User: A lysine sits between a tyrosine and an isoleucine on an early strand of my target, a RelE/StbE family addiction module toxin from Cytophagales.

The target: MNLYKITITRSASKELKKLPRKVNNQLIPLIKGLAIDPRPASSSKLRGNNQYWRIRSGNYRIIYSIDDHVQIIDIIKIGHRKDVYRD

The starting nanobody: QVQLVESGGGLVQTGGSLRLSCAASGRTFSLYLMGWFRQAPGKEREFVSSISTSDGSTFYANSVKGRFTISRDNAKNTVYLQMNSLKAEDTAVYYCAASVIRGDFGGDADFYFYWGQGTQVTVSS

How do they meet?

Expert: That lysine is target Lys5, numbering each chain sequentially rather than by an antibody scheme. The binder's CDR1 lies against it, while CDR3 pairs backbones with its strand and reaches the neighboring helices. All structures and outcomes here are computed, with no laboratory measurement behind them.

User: What about L31I+D108N? Binder Leu31 in CDR1 has no steady partner, and Asp108 in CDR3 grazes target Ile28.

Expert: The pair is predicted to destabilize the complex. No reliable pose emerges, so neither swap can be singled out.

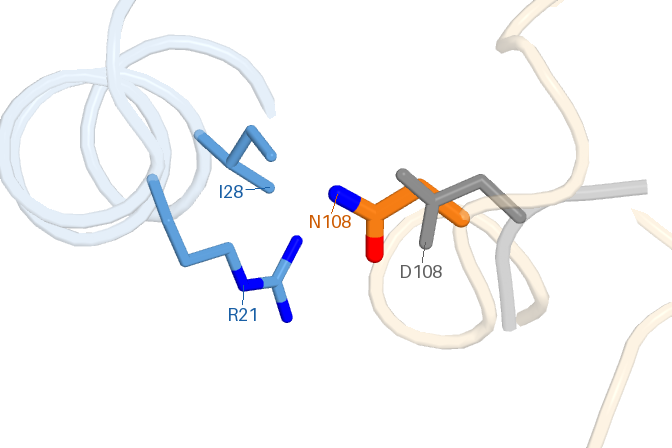
D108N near target Arg21 and Ile28, with the old side chain gray, the new one orange and target residues blue. Only one of the repeated predictions is pictured each time, with dashes for its possible hydrogen bonds; the text follows the consensus of the predictions, so the two can differ.

User: And D104T+F105I+F113S in CDR3? Asp104 has a salt bridge and backbone hydrogen bond with target Lys17, Phe105 brushes Ser13 and Lys17, and Phe113 rests on Lys32 and Ala35.

Expert: This variant is predicted to destabilize the complex, and its placement is uncertain. Losing a charge and two aromatic rings together may remove too much.

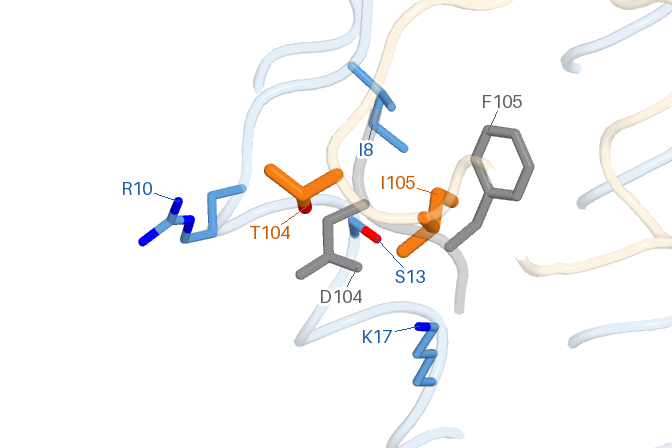
D104T and F105I beside target Ile8, Ser13 and Lys17.

User: Y114D? This CDR3 tyrosine only skims target Leu3.

Expert: Destabilization is predicted, without a trustworthy pose. So faint a contact hardly explains it, though the ring might support the binder's own loop.

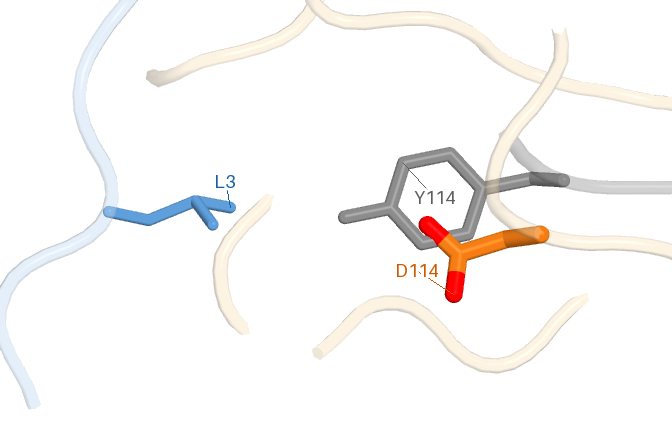
Y114D beside target Leu3.

User: V100L+I101Y+R102N? In CDR3, Val100 bonds backbone to backbone with target Ile6, Arg102 does so with Ile6 and Ile8, and Ile101 packs against both.

Expert: Together they are predicted to destabilize the complex, leaving no dependable pose. Changing three consecutive residues may upset the strand pairing.

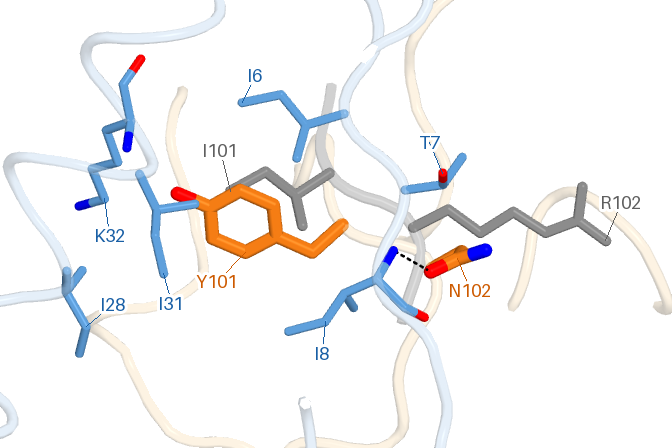
I101Y and R102N near target Ile6, Thr7 and Ile8.

User: S30Q? Ser30 in CDR1 just reaches target Lys5.

Expert: This swap is predicted to stabilize the complex and becomes the incumbent, the design to beat. Gln30 settles against target Leu3, probably thanks to its greater length.

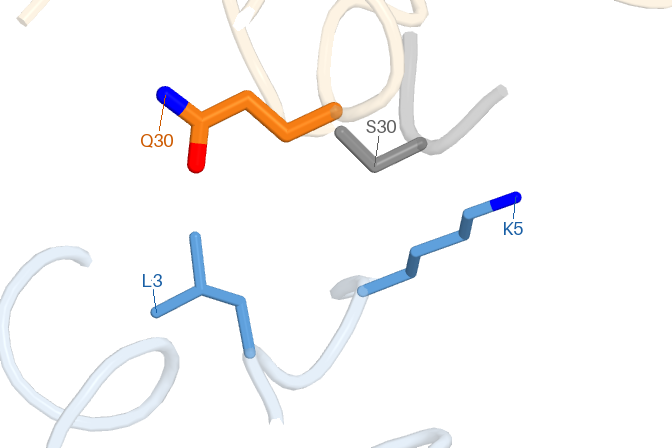
S30Q with target Leu3 and Lys5.

User: R102E? The arginine's backbone pairs with target Ile6 and Ile8.

Expert: On this incumbent, it is predicted to destabilize the complex. The pose is unresolved, and backbone bonds alone don't explain why the side chain matters.

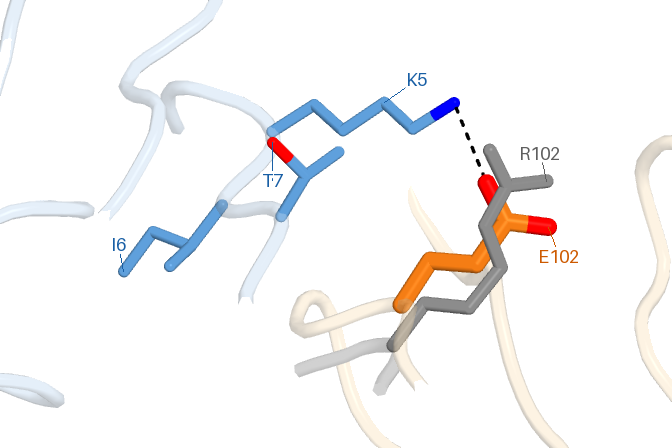
R102E along target Lys5, Ile6 and Thr7.

User: V100L+F113M? Binder Val100 now only grazes target Ile6 and Ala35, while Phe113 leans on Lys32.

Expert: The pair is predicted to stabilize the complex greatly, and both swaps carry forward. Leu100 packs against target Leu3 and Ala35 and bonds to the Ile6 backbone, while Met113 keeps the Lys32 contact. Binder Phe105 gains target Ser13, though Tyr32 leaves Lys5, and Arg102 loses its Ile8 bond and approaches the like-charged Lys5. Better nonpolar filling is a plausible cause, but neither swap is isolated.

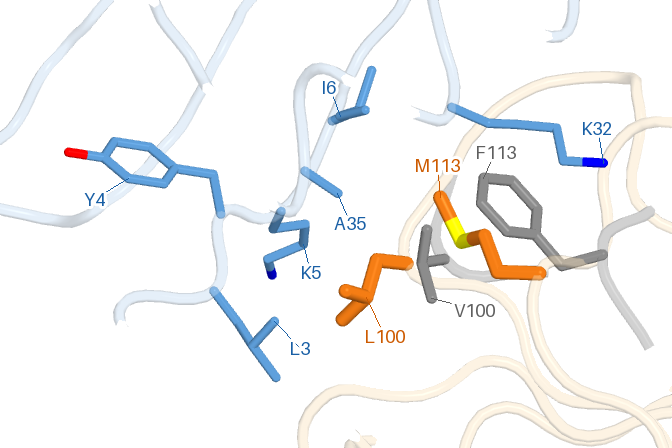
V100L and F113M among target Leu3, Ile6, Lys32 and Ala35.

User: T53S+R102E? Thr53 in CDR2 has no lasting contact, and Arg102 lies against target Lys5 while pairing with Ile6.

Expert: This variant is predicted to stabilize the complex and takes over. Ser53 hydrogen-bonds to target Lys5, Glu102 keeps the packing and backbone bond, and binder Asp108 and Asp110 gain salt bridges to target Arg21. Relieving repulsion with Lys5 may help, but R102E alone fared worse earlier, so any benefit seems to depend on the surrounding residues.

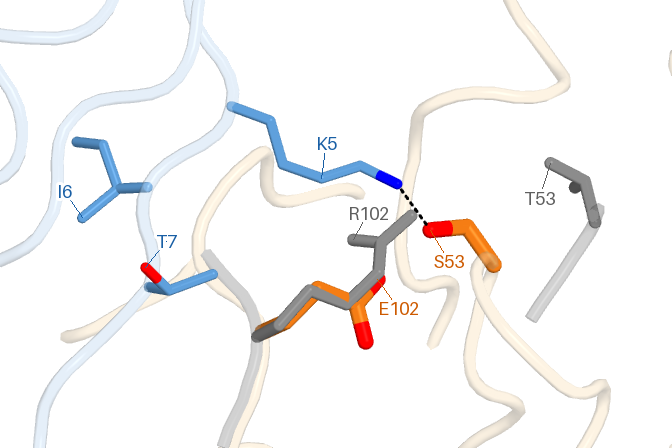
T53S and R102E around target Lys5, Ile6 and Thr7.

User: F105V+F111I in CDR3? Phe105 covers target Ile8, Ser13, Leu16 and Lys17, and Phe111 covers Leu16 and Ile28.

Expert: Predicted stability is about the same, so the incumbent stays. Val105 retains only target Ser13, Ile111 only Ile28, and binder Asp108 loses its bridge. Gains elsewhere may compensate: binder Ile101 reaches target Ile31, and Glu102 adds a Lys5 salt bridge and an Ile8 backbone bond.

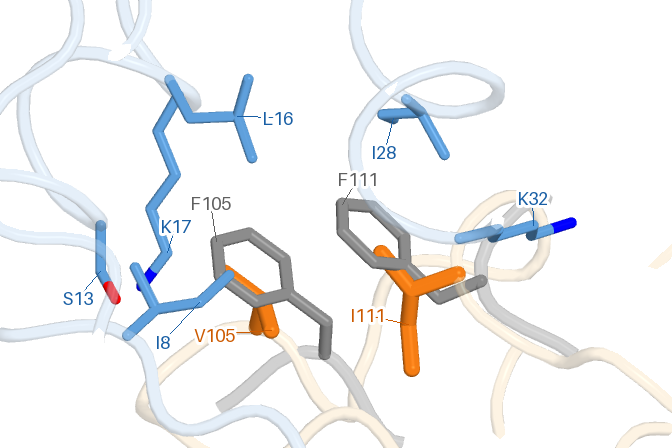
F105V and F111I facing target Ser13, Leu16 and Ile28.

User: L31I+G106A+A109G? Binder Leu31 now brushes target Lys5, while Gly106 and Ala109 in CDR3 have no regular partners.

Expert: The trio is predicted to stabilize the complex, and all three are kept. Binder Ile31 packs against target Leu3, while the other two still make no steady contact. That packing or altered loop flexibility could be responsible, and L31I also appeared in a losing variant.

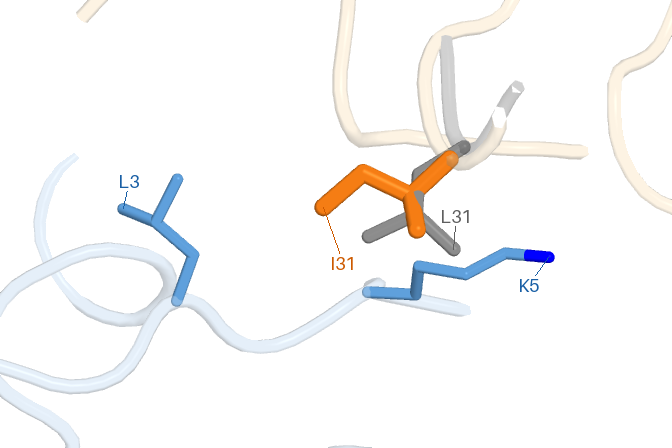
L31I near target Leu3 and Lys5.

User: L100D+D110Q? Binder Leu100 contacts target Leu3, Ala35 and the Ile6 backbone. Asp110 bridges to Arg21 and has a backbone hydrogen bond with Lys32.

Expert: These are predicted to destabilize the complex severely, with no credible pose. Placing a charge in a nonpolar patch is probably costly, as may be giving up the salt bridge.

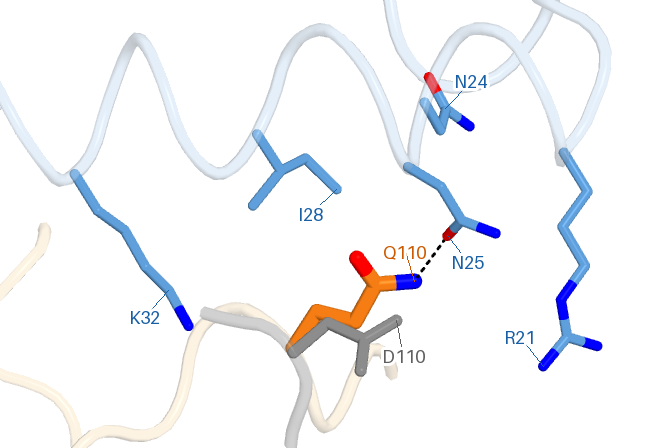
D110Q near target Arg21, Ile28 and Lys32.

User: S53E+D104I? Binder Ser53 hydrogen-bonds to target Lys5, and Asp104 forms a salt bridge with Lys17.

Expert: A large destabilization of the complex is predicted. Glu53 does bridge to target Lys5, but Ile104 trades Lys17 for packing on Ser13. Binder Ile101 also loses target Lys32, and Asp108 loses Arg21, suggesting that CDR3 sits less well.

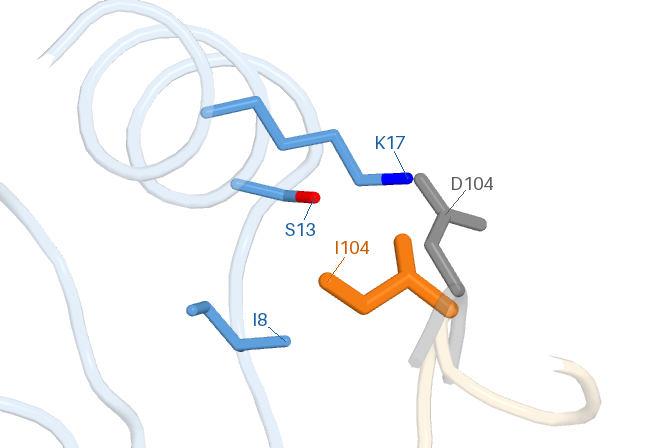
D104I beside target Ser13 and Lys17.

User: S54Q? Ser54 in CDR2 lightly touches target Lys5.

Expert: The complex is predicted to be about as stable as before, and the swap is dropped. Gln54 merely skims target Lys5 and Thr7, probably too peripheral to matter.

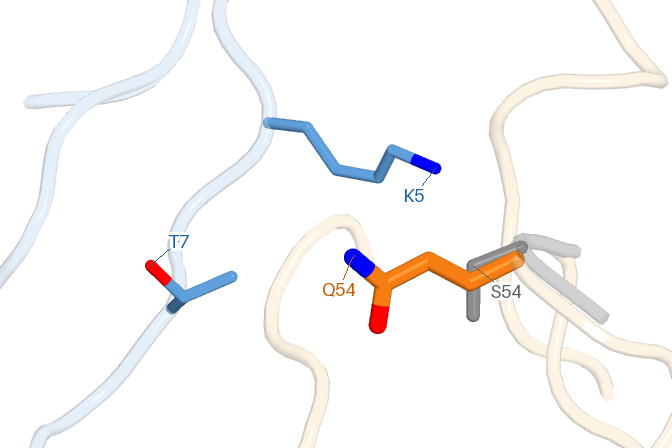
S54Q near target Lys5 and Thr7.

User: L100Y+I101V? Binder Leu100 sits against target Leu3 and Ala35, and Ile101 against Ile6, Ile8 and Lys32.

Expert: This pair is predicted to destabilize the complex sharply. Tyr100 preserves the leucine's contacts, backbone bond included, while the shorter Val101 loses target Lys32. The ring may fit poorly or valine may leave a gap, but the contacts change little for so large an effect.

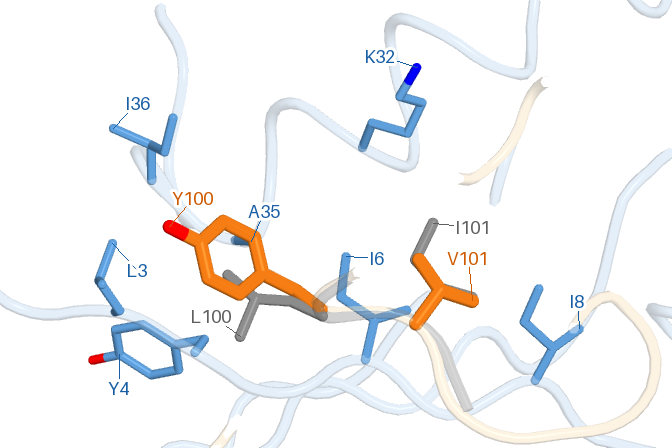
L100Y and I101V among target Leu3, Ile6, Ile8, Lys32 and Ala35.

User: Y32E? This CDR1 tyrosine now has only a glancing contact with target Leu3.

Expert: On its own, it is predicted to destabilize the complex strongly. Glu32 packs against target Lys5 and forms a salt bridge, and binder Arg27, Gln30 and Glu102 gain contacts. However, Ser53 loses target Lys5, Leu100 loses Ala35, and Ile101 loses Lys32. The binder seems to shift at the expense of its central packing.

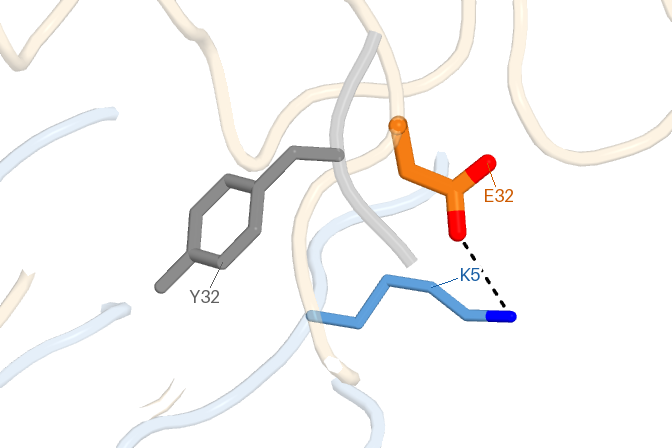
Y32E at target Lys5, with the old binder laid onto the new pose.

User: S54N+D104V? Binder Ser54 grazes target Lys5, and Asp104 bridges to Lys17.

Expert: Little change in stability is predicted, so the incumbent remains. Asn54 hydrogen-bonds to target Lys5, while Val104 only brushes Ser13 and Lys17. Either the new bond offsets the lost bridge, or that bridge contributes little.

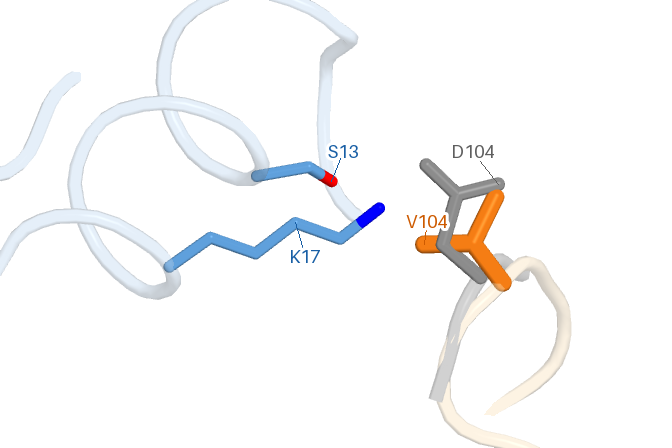
D104V beside target Ser13 and Lys17.

User: L100I+I101T? Binder Leu100 and Ile101 together contact target Leu3, Ile6, Ile8, Lys32 and Ala35.

Expert: They are predicted to destabilize the complex heavily, and no convincing pose is found. Isoleucine branches closer to the backbone than leucine, and threonine is smaller and polar, so either could spoil the nonpolar fit.

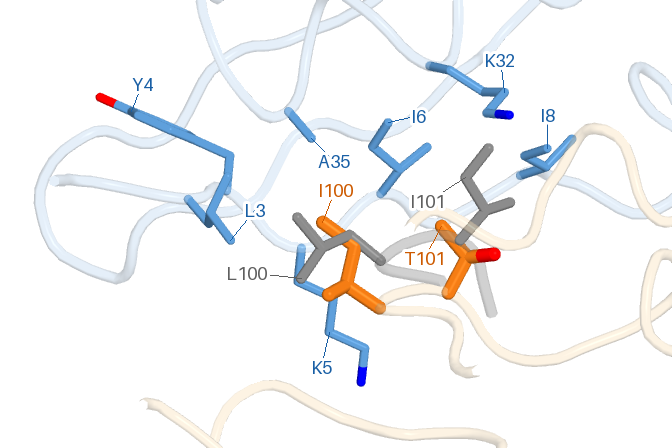
L100I and I101T near target Leu3, Ile6, Ile8 and Ala35.

User: Which design is best overall?

Expert: The one carrying S30Q+L31I+T53S+V100L+R102E+G106A+A109G+F113M. It is predicted to form a far more stable complex than the starting nanobody, with a confidently modelled interface.

Its sequence: QVQLVESGGGLVQTGGSLRLSCAASGRTFQIYLMGWFRQAPGKEREFVSSISSSDGSTFYANSVKGRFTISRDNAKNTVYLQMNSLKAEDTAVYYCAASLIEGDFAGDGDFYMYWGQGTQVTVSS

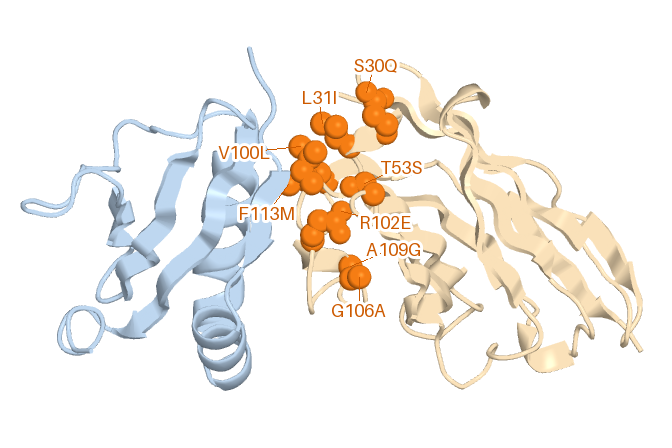
The final complex, with the target pale blue, the binder pale orange and side chains that differ from the start as orange spheres.

User: So what does this target want from a binder?

Expert: The predictions favor a CDR3 that pairs backbones with target Ile6 and fills the adjacent nonpolar surface. That means leucine at binder position 100 against Leu3 and Ala35, and isoleucine at 101 against Ile6, Ile8 and Lys32. Every variant replacing either of those two residues fares worse, though always with other swaps present. Binder Ile31 adds packing on target Leu3, and Met113 on Lys32.

Around that core, they favor polar or acidic partners for the target's positive charges: Ser53 and Glu102 near Lys5, and Asp108 and Asp110 near Arg21. Binder Asp104, which pairs with target Lys17, seems more negotiable, as do Ser54, Phe105 and Phe111.

They disfavor acids in place of binder Tyr32 or Tyr114, although both barely reach the target, and new salt bridges to Lys5 that come at the cost of CDR3 packing.